# Fitting a minibinder to a Corallococcus WGR domain

How can a small protein cover greasy side chains without stranding the charges and backbone polar groups beside them? That is the problem posed by this site on a WGR domain-containing protein from Corallococcus, here paired with a 93-residue minibinder. All structures and binding effects below are computed estimates that only experiments could confirm.

Target sequence: MSHFLANEALRSVVLYHPKPTEGWRYAVYTRKGGILDGRLLDSTPSTSFDEAQARMEQKLVELFGRPSTLRWEETSPGWWTGEALDGEA

Starting binder: SGWFWVILSGVPDANGDELNLVLAVNKGDGVYGQFVEDPEDVDLEDDEDLSPDEVLSRIEDFLNDPDSEAAKLLSDARKAAILAAVREFLAEQ

Every replacement is in the binder, and each mutant is built on and compared with the baseline, the best design so far.

## The pairing strand and nearby loops

What happens when V31L, D41I, E45A and E69Y come together? Val31 pairs its backbone with target Asp37, Glu45 meets target His3 and Phe4, Glu69 contacts target Tyr16 and Trp79, and Asp41 has no steady partner. The mutant ranks far worse. No reliable pose emerges, and no single replacement can be blamed.

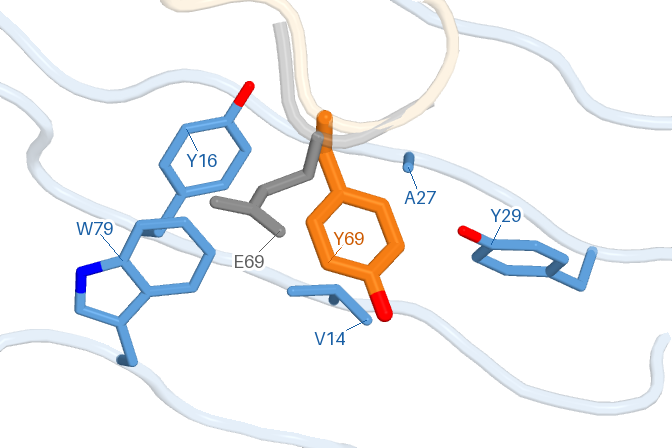
E69Y near target Val14, Tyr16 and Trp79, with the old side chain gray, the new one orange and target residues blue. These views use one predicted model apiece and draw its polar contacts as dashes; the text goes by what most predictions agree on, which may be fewer bonds.

How does E45L fare alone? Glu45 rests against target His3 and forms a backbone hydrogen bond with target Phe4. Predicted binding is essentially unchanged, so the baseline stays. Leucine only grazes that end of the target, suggesting the original contacts contribute little.

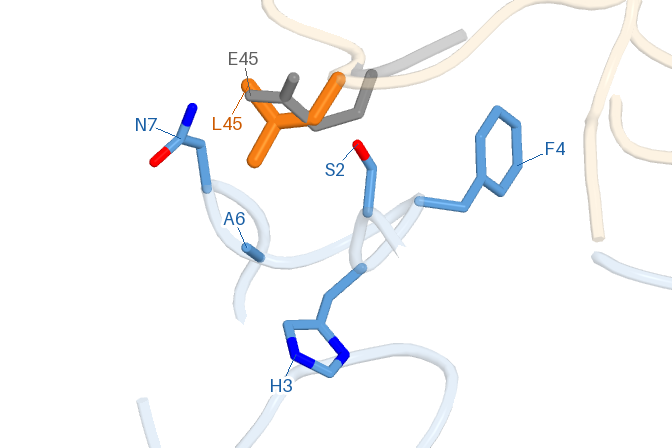
E45L beside target His3, Phe4 and Asn7.

What does the methyl group added by G33A do? Gly33 shares a backbone hydrogen bond with target Ile35. Predicted affinity is higher, and this becomes the baseline. The bond persists, while binder Leu74 now meets target Ile35 and binder Glu69 reaches target Val14. Alanine is less flexible than glycine and may steady the strand.

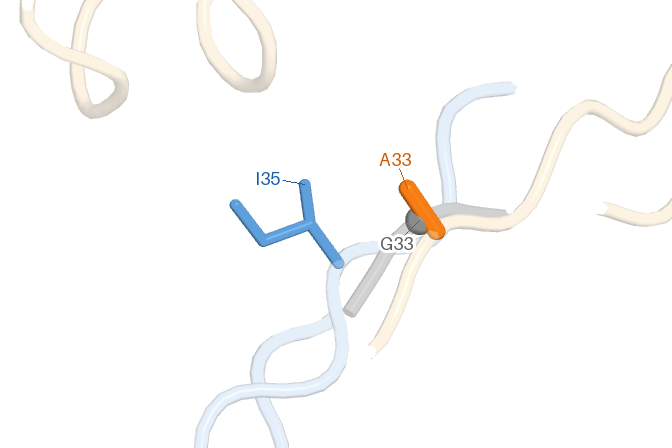
G33A beside target Ile35.

What follows from Q34K, E40T, D41L and V42N? Gln34 lies against target Gly34, Asp41 brushes target Asn7 and Glu8, Val42 brushes that same Glu8, and Glu40 makes no lasting contact. The mutant is expected to be a much weaker binder. It has no dependable pose, leaving the cause unclear.

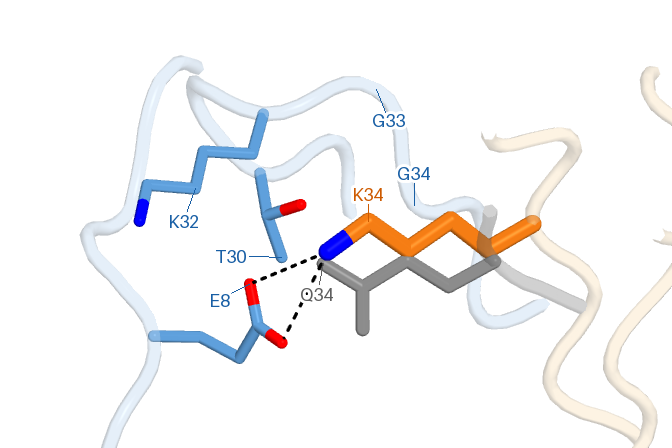
Q34K near target Lys32, Gly33 and Gly34.

How do W3S, Y32F, D43A and S68F combine? Trp3 covers target Phe4 and Leu36, and Tyr32 spans both, plus target Leu5, Gly34 and Ile35. Asp43 skims target Phe4, while Ser68 hydrogen-bonds to target Asp37. The mutant ranks far worse. No convincing complex forms in the model; losing both a large ring and a polar partner could be responsible.

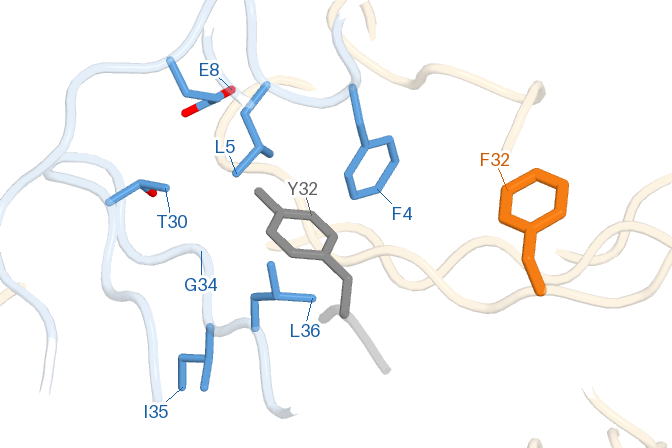
Y32F, laid onto the earlier design's pose, near target Phe4, Leu5 and Leu36.

## Around target Tyr26 and away from the contact surface

What does G30N bring to the strand? Gly30 makes only slight contact with target Leu36 and Asp37. Predicted binding is reduced. Asn30 hydrogen-bonds to target Tyr26 and the backbone of target Asp37, so the new contacts do not explain the loss.

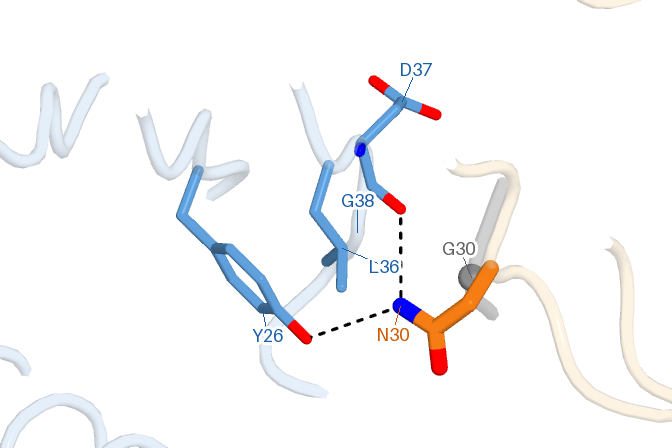
G30N near target Tyr26, Leu36 and Asp37.

Does W5Y make a difference? Trp5, in the binder's first strand, has no steady contact with the target. The mutant ranks about level with the baseline and is not kept. Tyr5 also stays clear of the target.

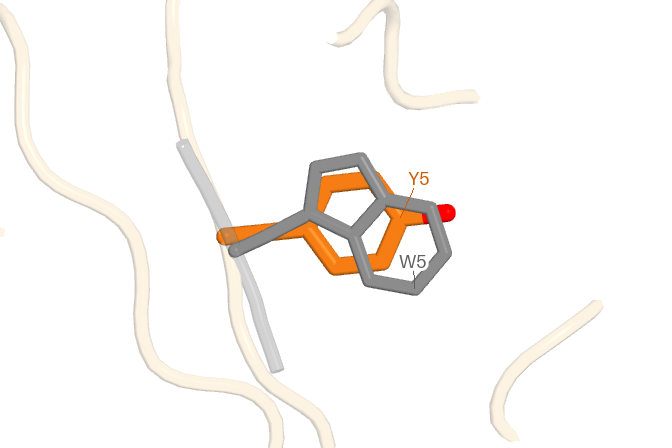
W5Y, with no target residue close enough to draw.

And W5Y together with G30N? Trp5 is again off the interface, and Gly30 just brushes target Leu36 and Asp37. The pair ranks better and becomes the baseline. Asn30 makes the same hydrogen bonds as before and also packs against target Leu36. Neither replacement helps alone, so the smaller ring may let the strand settle differently, though Tyr5 itself makes no steady target contact.

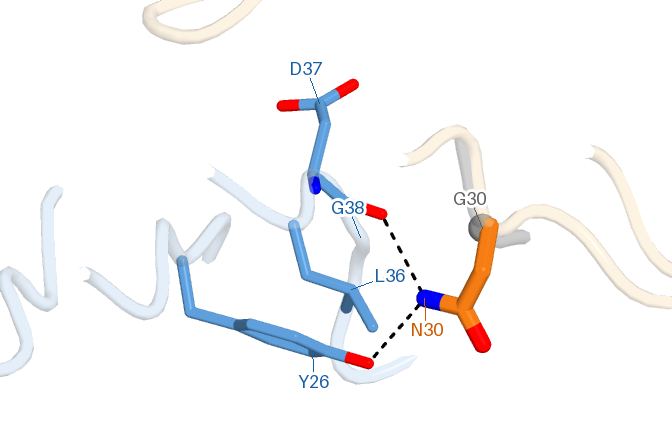
G30N in the double mutant, near target Tyr26, Leu36 and Asp37.

What is the effect of R78Q? Arg78 sits in the binder's third helix without a regular target partner. This mutant is expected to be a stronger binder and is carried forward. Gln78 has no partner either, so contacts cannot account for the gain, although removing a positive charge could act indirectly.

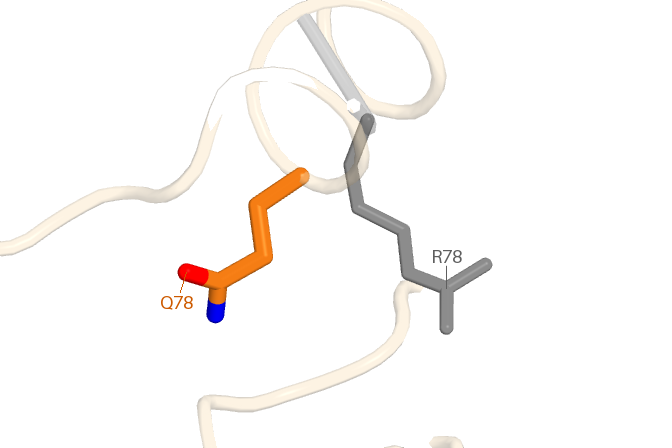
R78Q, with the old binder laid onto the new pose and no target residue close enough to draw.

## Around target Asp37 and along the strand

How does the baseline respond to W3S, Y32F, S68F and A70S? Trp3 and Tyr32 cover target Phe4 and Leu36, Ser68 hydrogen-bonds to target Asp37, and Ala70 rests against it. Predicted affinity is much lower. Phe32 keeps the tyrosine's contacts and Ser70 bonds to target Asp37, but Ser3 loses touch and Phe68 puts a ring against that aspartate. Binder Asp29 and Asn30 also lose bonds to the target backbone. Lost hydrophobic cover and a crowded carboxylate are plausible causes.

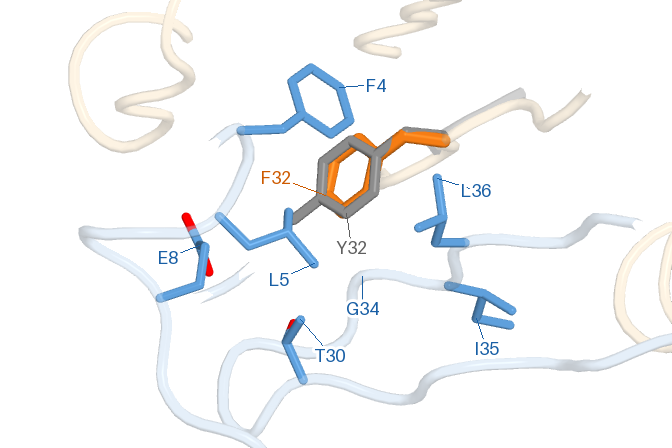
Y32F near target Phe4, Leu5, Ile35 and Leu36.

What about N30F with S68L? Asn30 bonds to target Tyr26 and the Asp37 backbone and touches target Leu36, while Ser68 bonds to target Asp37. The mutant ranks far worse. Phe30 retains only the Leu36 contact, Leu68 presses on target Arg25 and Asp37, and binder Phe62 leaves the aspartate. These nonpolar side chains probably cover polar groups without satisfying them.

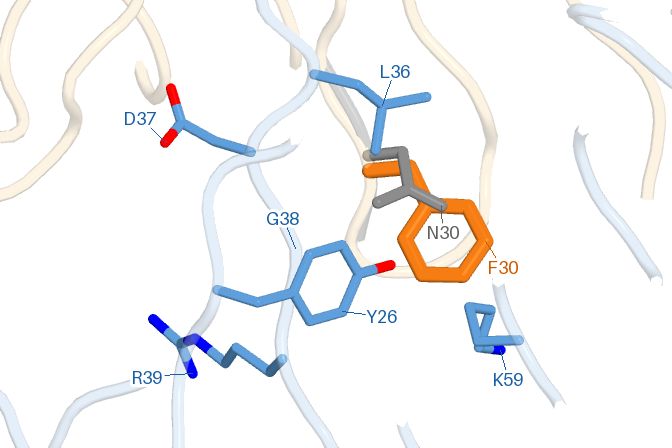
N30F near target Tyr26, Leu36 and Asp37.

What does Q34L do alone? In this baseline, Gln34 lies on target Gly34 and hydrogen-bonds to the backbone of target Lys32. Predicted binding is sharply reduced. No trustworthy pose remains. Leucine is branched and lacks the amide, so glutamine's shape or polarity likely matters here.

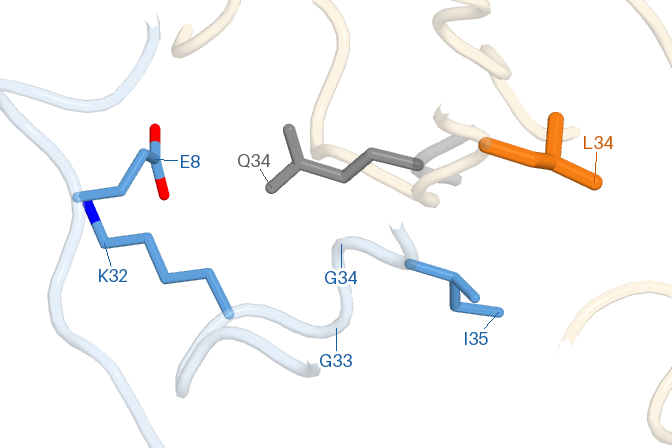
Q34L, laid onto the earlier design's pose, near target Lys32, Gly33 and Gly34.

How does E18P affect the design? Glu18, in the binder's second strand, has no steady target contact. Predicted affinity holds about level, and the baseline stays. Pro18 is likewise out of contact, and its rigidity seems tolerated.

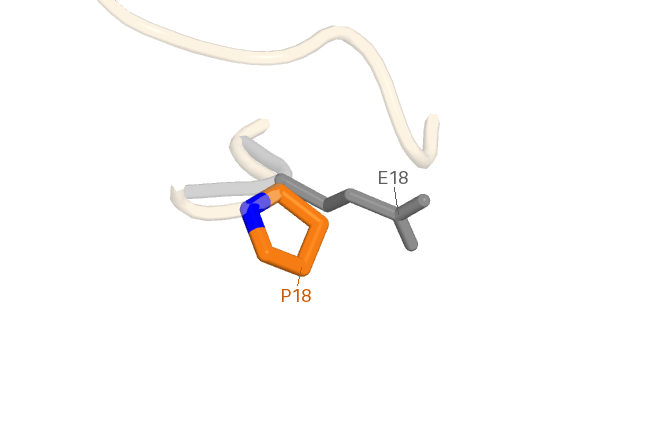
E18P, with no target residue close enough to draw.

What comes of N30D, F35H, F62A and A70R? Asn30 engages target Tyr26, Leu36 and Asp37, Phe62 and Ala70 flank that aspartate, and Phe35 has no steady partner. The mutant is expected to bind far more weakly. Asp30 keeps the Tyr26 bond and forms a salt bridge with target Lys59, but Ala62 loses contact, Arg70 lies on target Ile35, and binder Glu69 releases target Tyr16. The new charge pair apparently cannot offset the wider disruption.

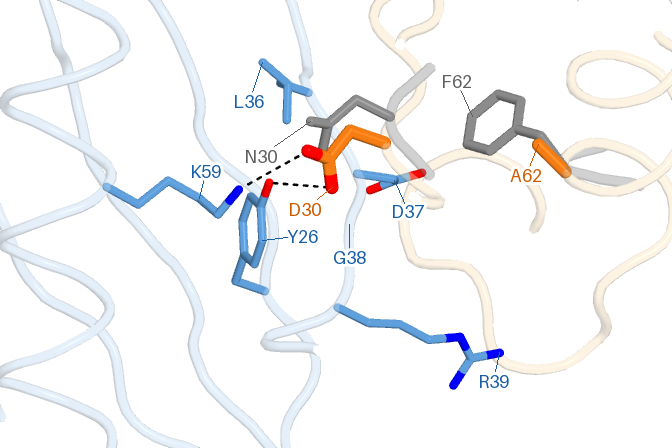
N30D and F62A near target Tyr26, Asp37 and Lys59.

## The flanks of the strand

Where do D29E and L44F lead? Asp29 touches target Gly38 and bonds to the backbone of target Arg39, while Leu44 rests on target Phe4. Predicted binding is about the same, and neither is kept. Glu29 bonds to target Tyr26 instead and lies along target Gly38, Arg39 and Leu41; Phe44 still meets Phe4. This looks like an even trade.

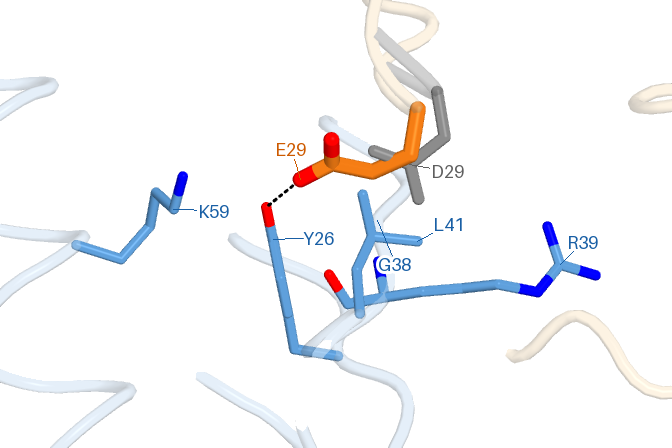
D29E near target Tyr26, Arg39 and Leu41.

What does the hydroxyl added by F62Y change? Phe62, in the binder's first helix, packs against target Asp37. The mutant ranks far worse. Tyr62 hardly reaches the aspartate, and binder Asp29 loses target Gly38. The hydroxyl may not fit, displacing the ring from a snug position.

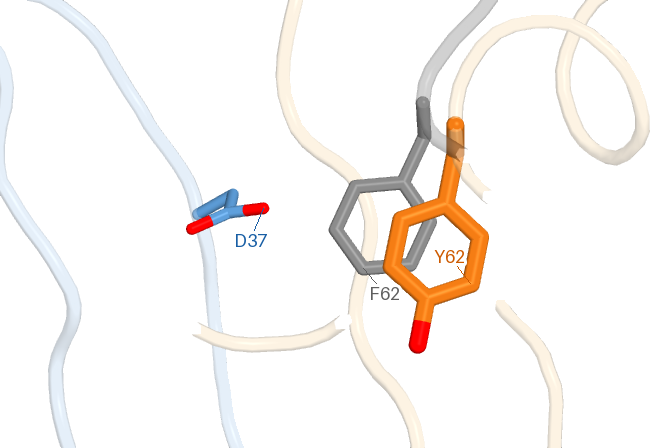
F62Y beside target Asp37.

How do W3Y, V31T, E45T and D65N fare? Trp3 covers target Phe4 and Leu36, Val31 pairs with the target Asp37 backbone, and Asp65 forms salt bridges with target Arg25 and Arg39. Glu45 has no steady contact in this baseline. Predicted affinity is far lower. With no reliable pose, the smaller ring, more polar strand and lost charge all remain suspects.

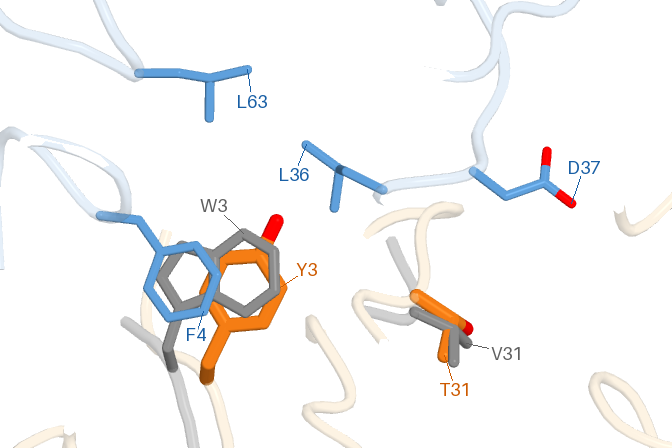
W3Y and V31T near target Phe4, Leu36 and Asp37.

What results from E18P, G28D, L44P and R58L? Of the old residues, only Leu44 steadily touches the target, at Phe4. The mutant ranks better and becomes the baseline. Asp28 meets target Leu41, and binder Tyr5 reaches target Phe4 as Pro44 leaves it. Pro18 and Leu58 make no steady contact, and binder Asp29 releases target Gly38 and Arg39. Stiffer loops might help, but no replacement can take individual credit.

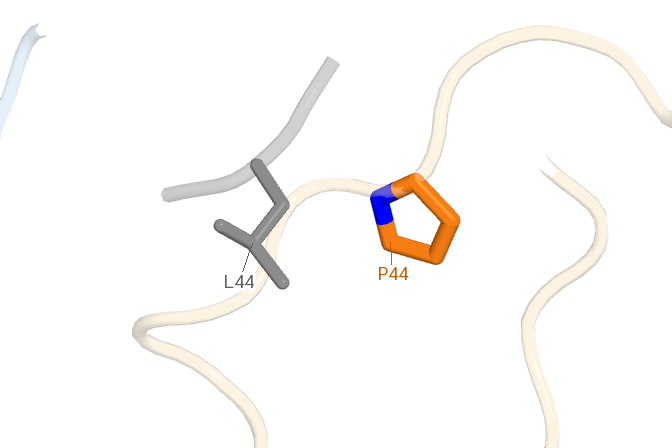
L44P, with the old binder laid onto the new pose and no target residue close enough to draw.

## What this target wants

That last mutant is the best overall. It carries W5Y, E18P, G28D, G30N, G33A, L44P, R58L and R78Q, ranks far better than the start, and has a confidently predicted interface.

Final binder: SGWFYVILSGVPDANGDPLNLVLAVNKDDNVYAQFVEDPEDVDPEDDEDLSPDEVLSLIEDFLNDPDSEAAKLLSDAQKAAILAAVREFLAEQ

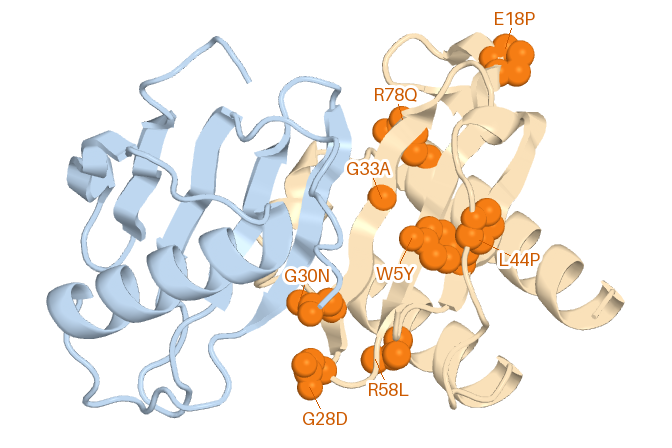
The final complex, with the target pale blue, the binder pale orange and side chains that differ from the start as orange spheres.

The predictions favor a binder strand whose Val31 and Ala33 pair with the backbone of target Asp37 and Ile35. Alanine is preferred to glycine at binder position 33, and glutamine to leucine at 34. Asn30 supplies hydrogen bonds to target Tyr26 and Asp37, but helps only alongside Tyr5.

Binder Trp3, Tyr5 and Tyr32 give aromatic cover to the patch around target Phe4 and Leu36. Target Asp37 appears best served by binder Phe62 and the small Ser68 and Ala70. Acidic binder Asp65 and Asp67 meet target Arg25 and Lys19, while binder Glu69 lies against target Tyr16 and Trp79. Binder positions 18, 29, 44 and 45 seem more forgiving.

The clearest things to avoid are leucine at binder position 34 and tyrosine at 62. Shrinking Trp3 or putting bulky nonpolar groups at 68 also accompanies large predicted losses, though only in combined mutants. Added hydrogen bonds or salt bridges do not by themselves ensure higher predicted affinity.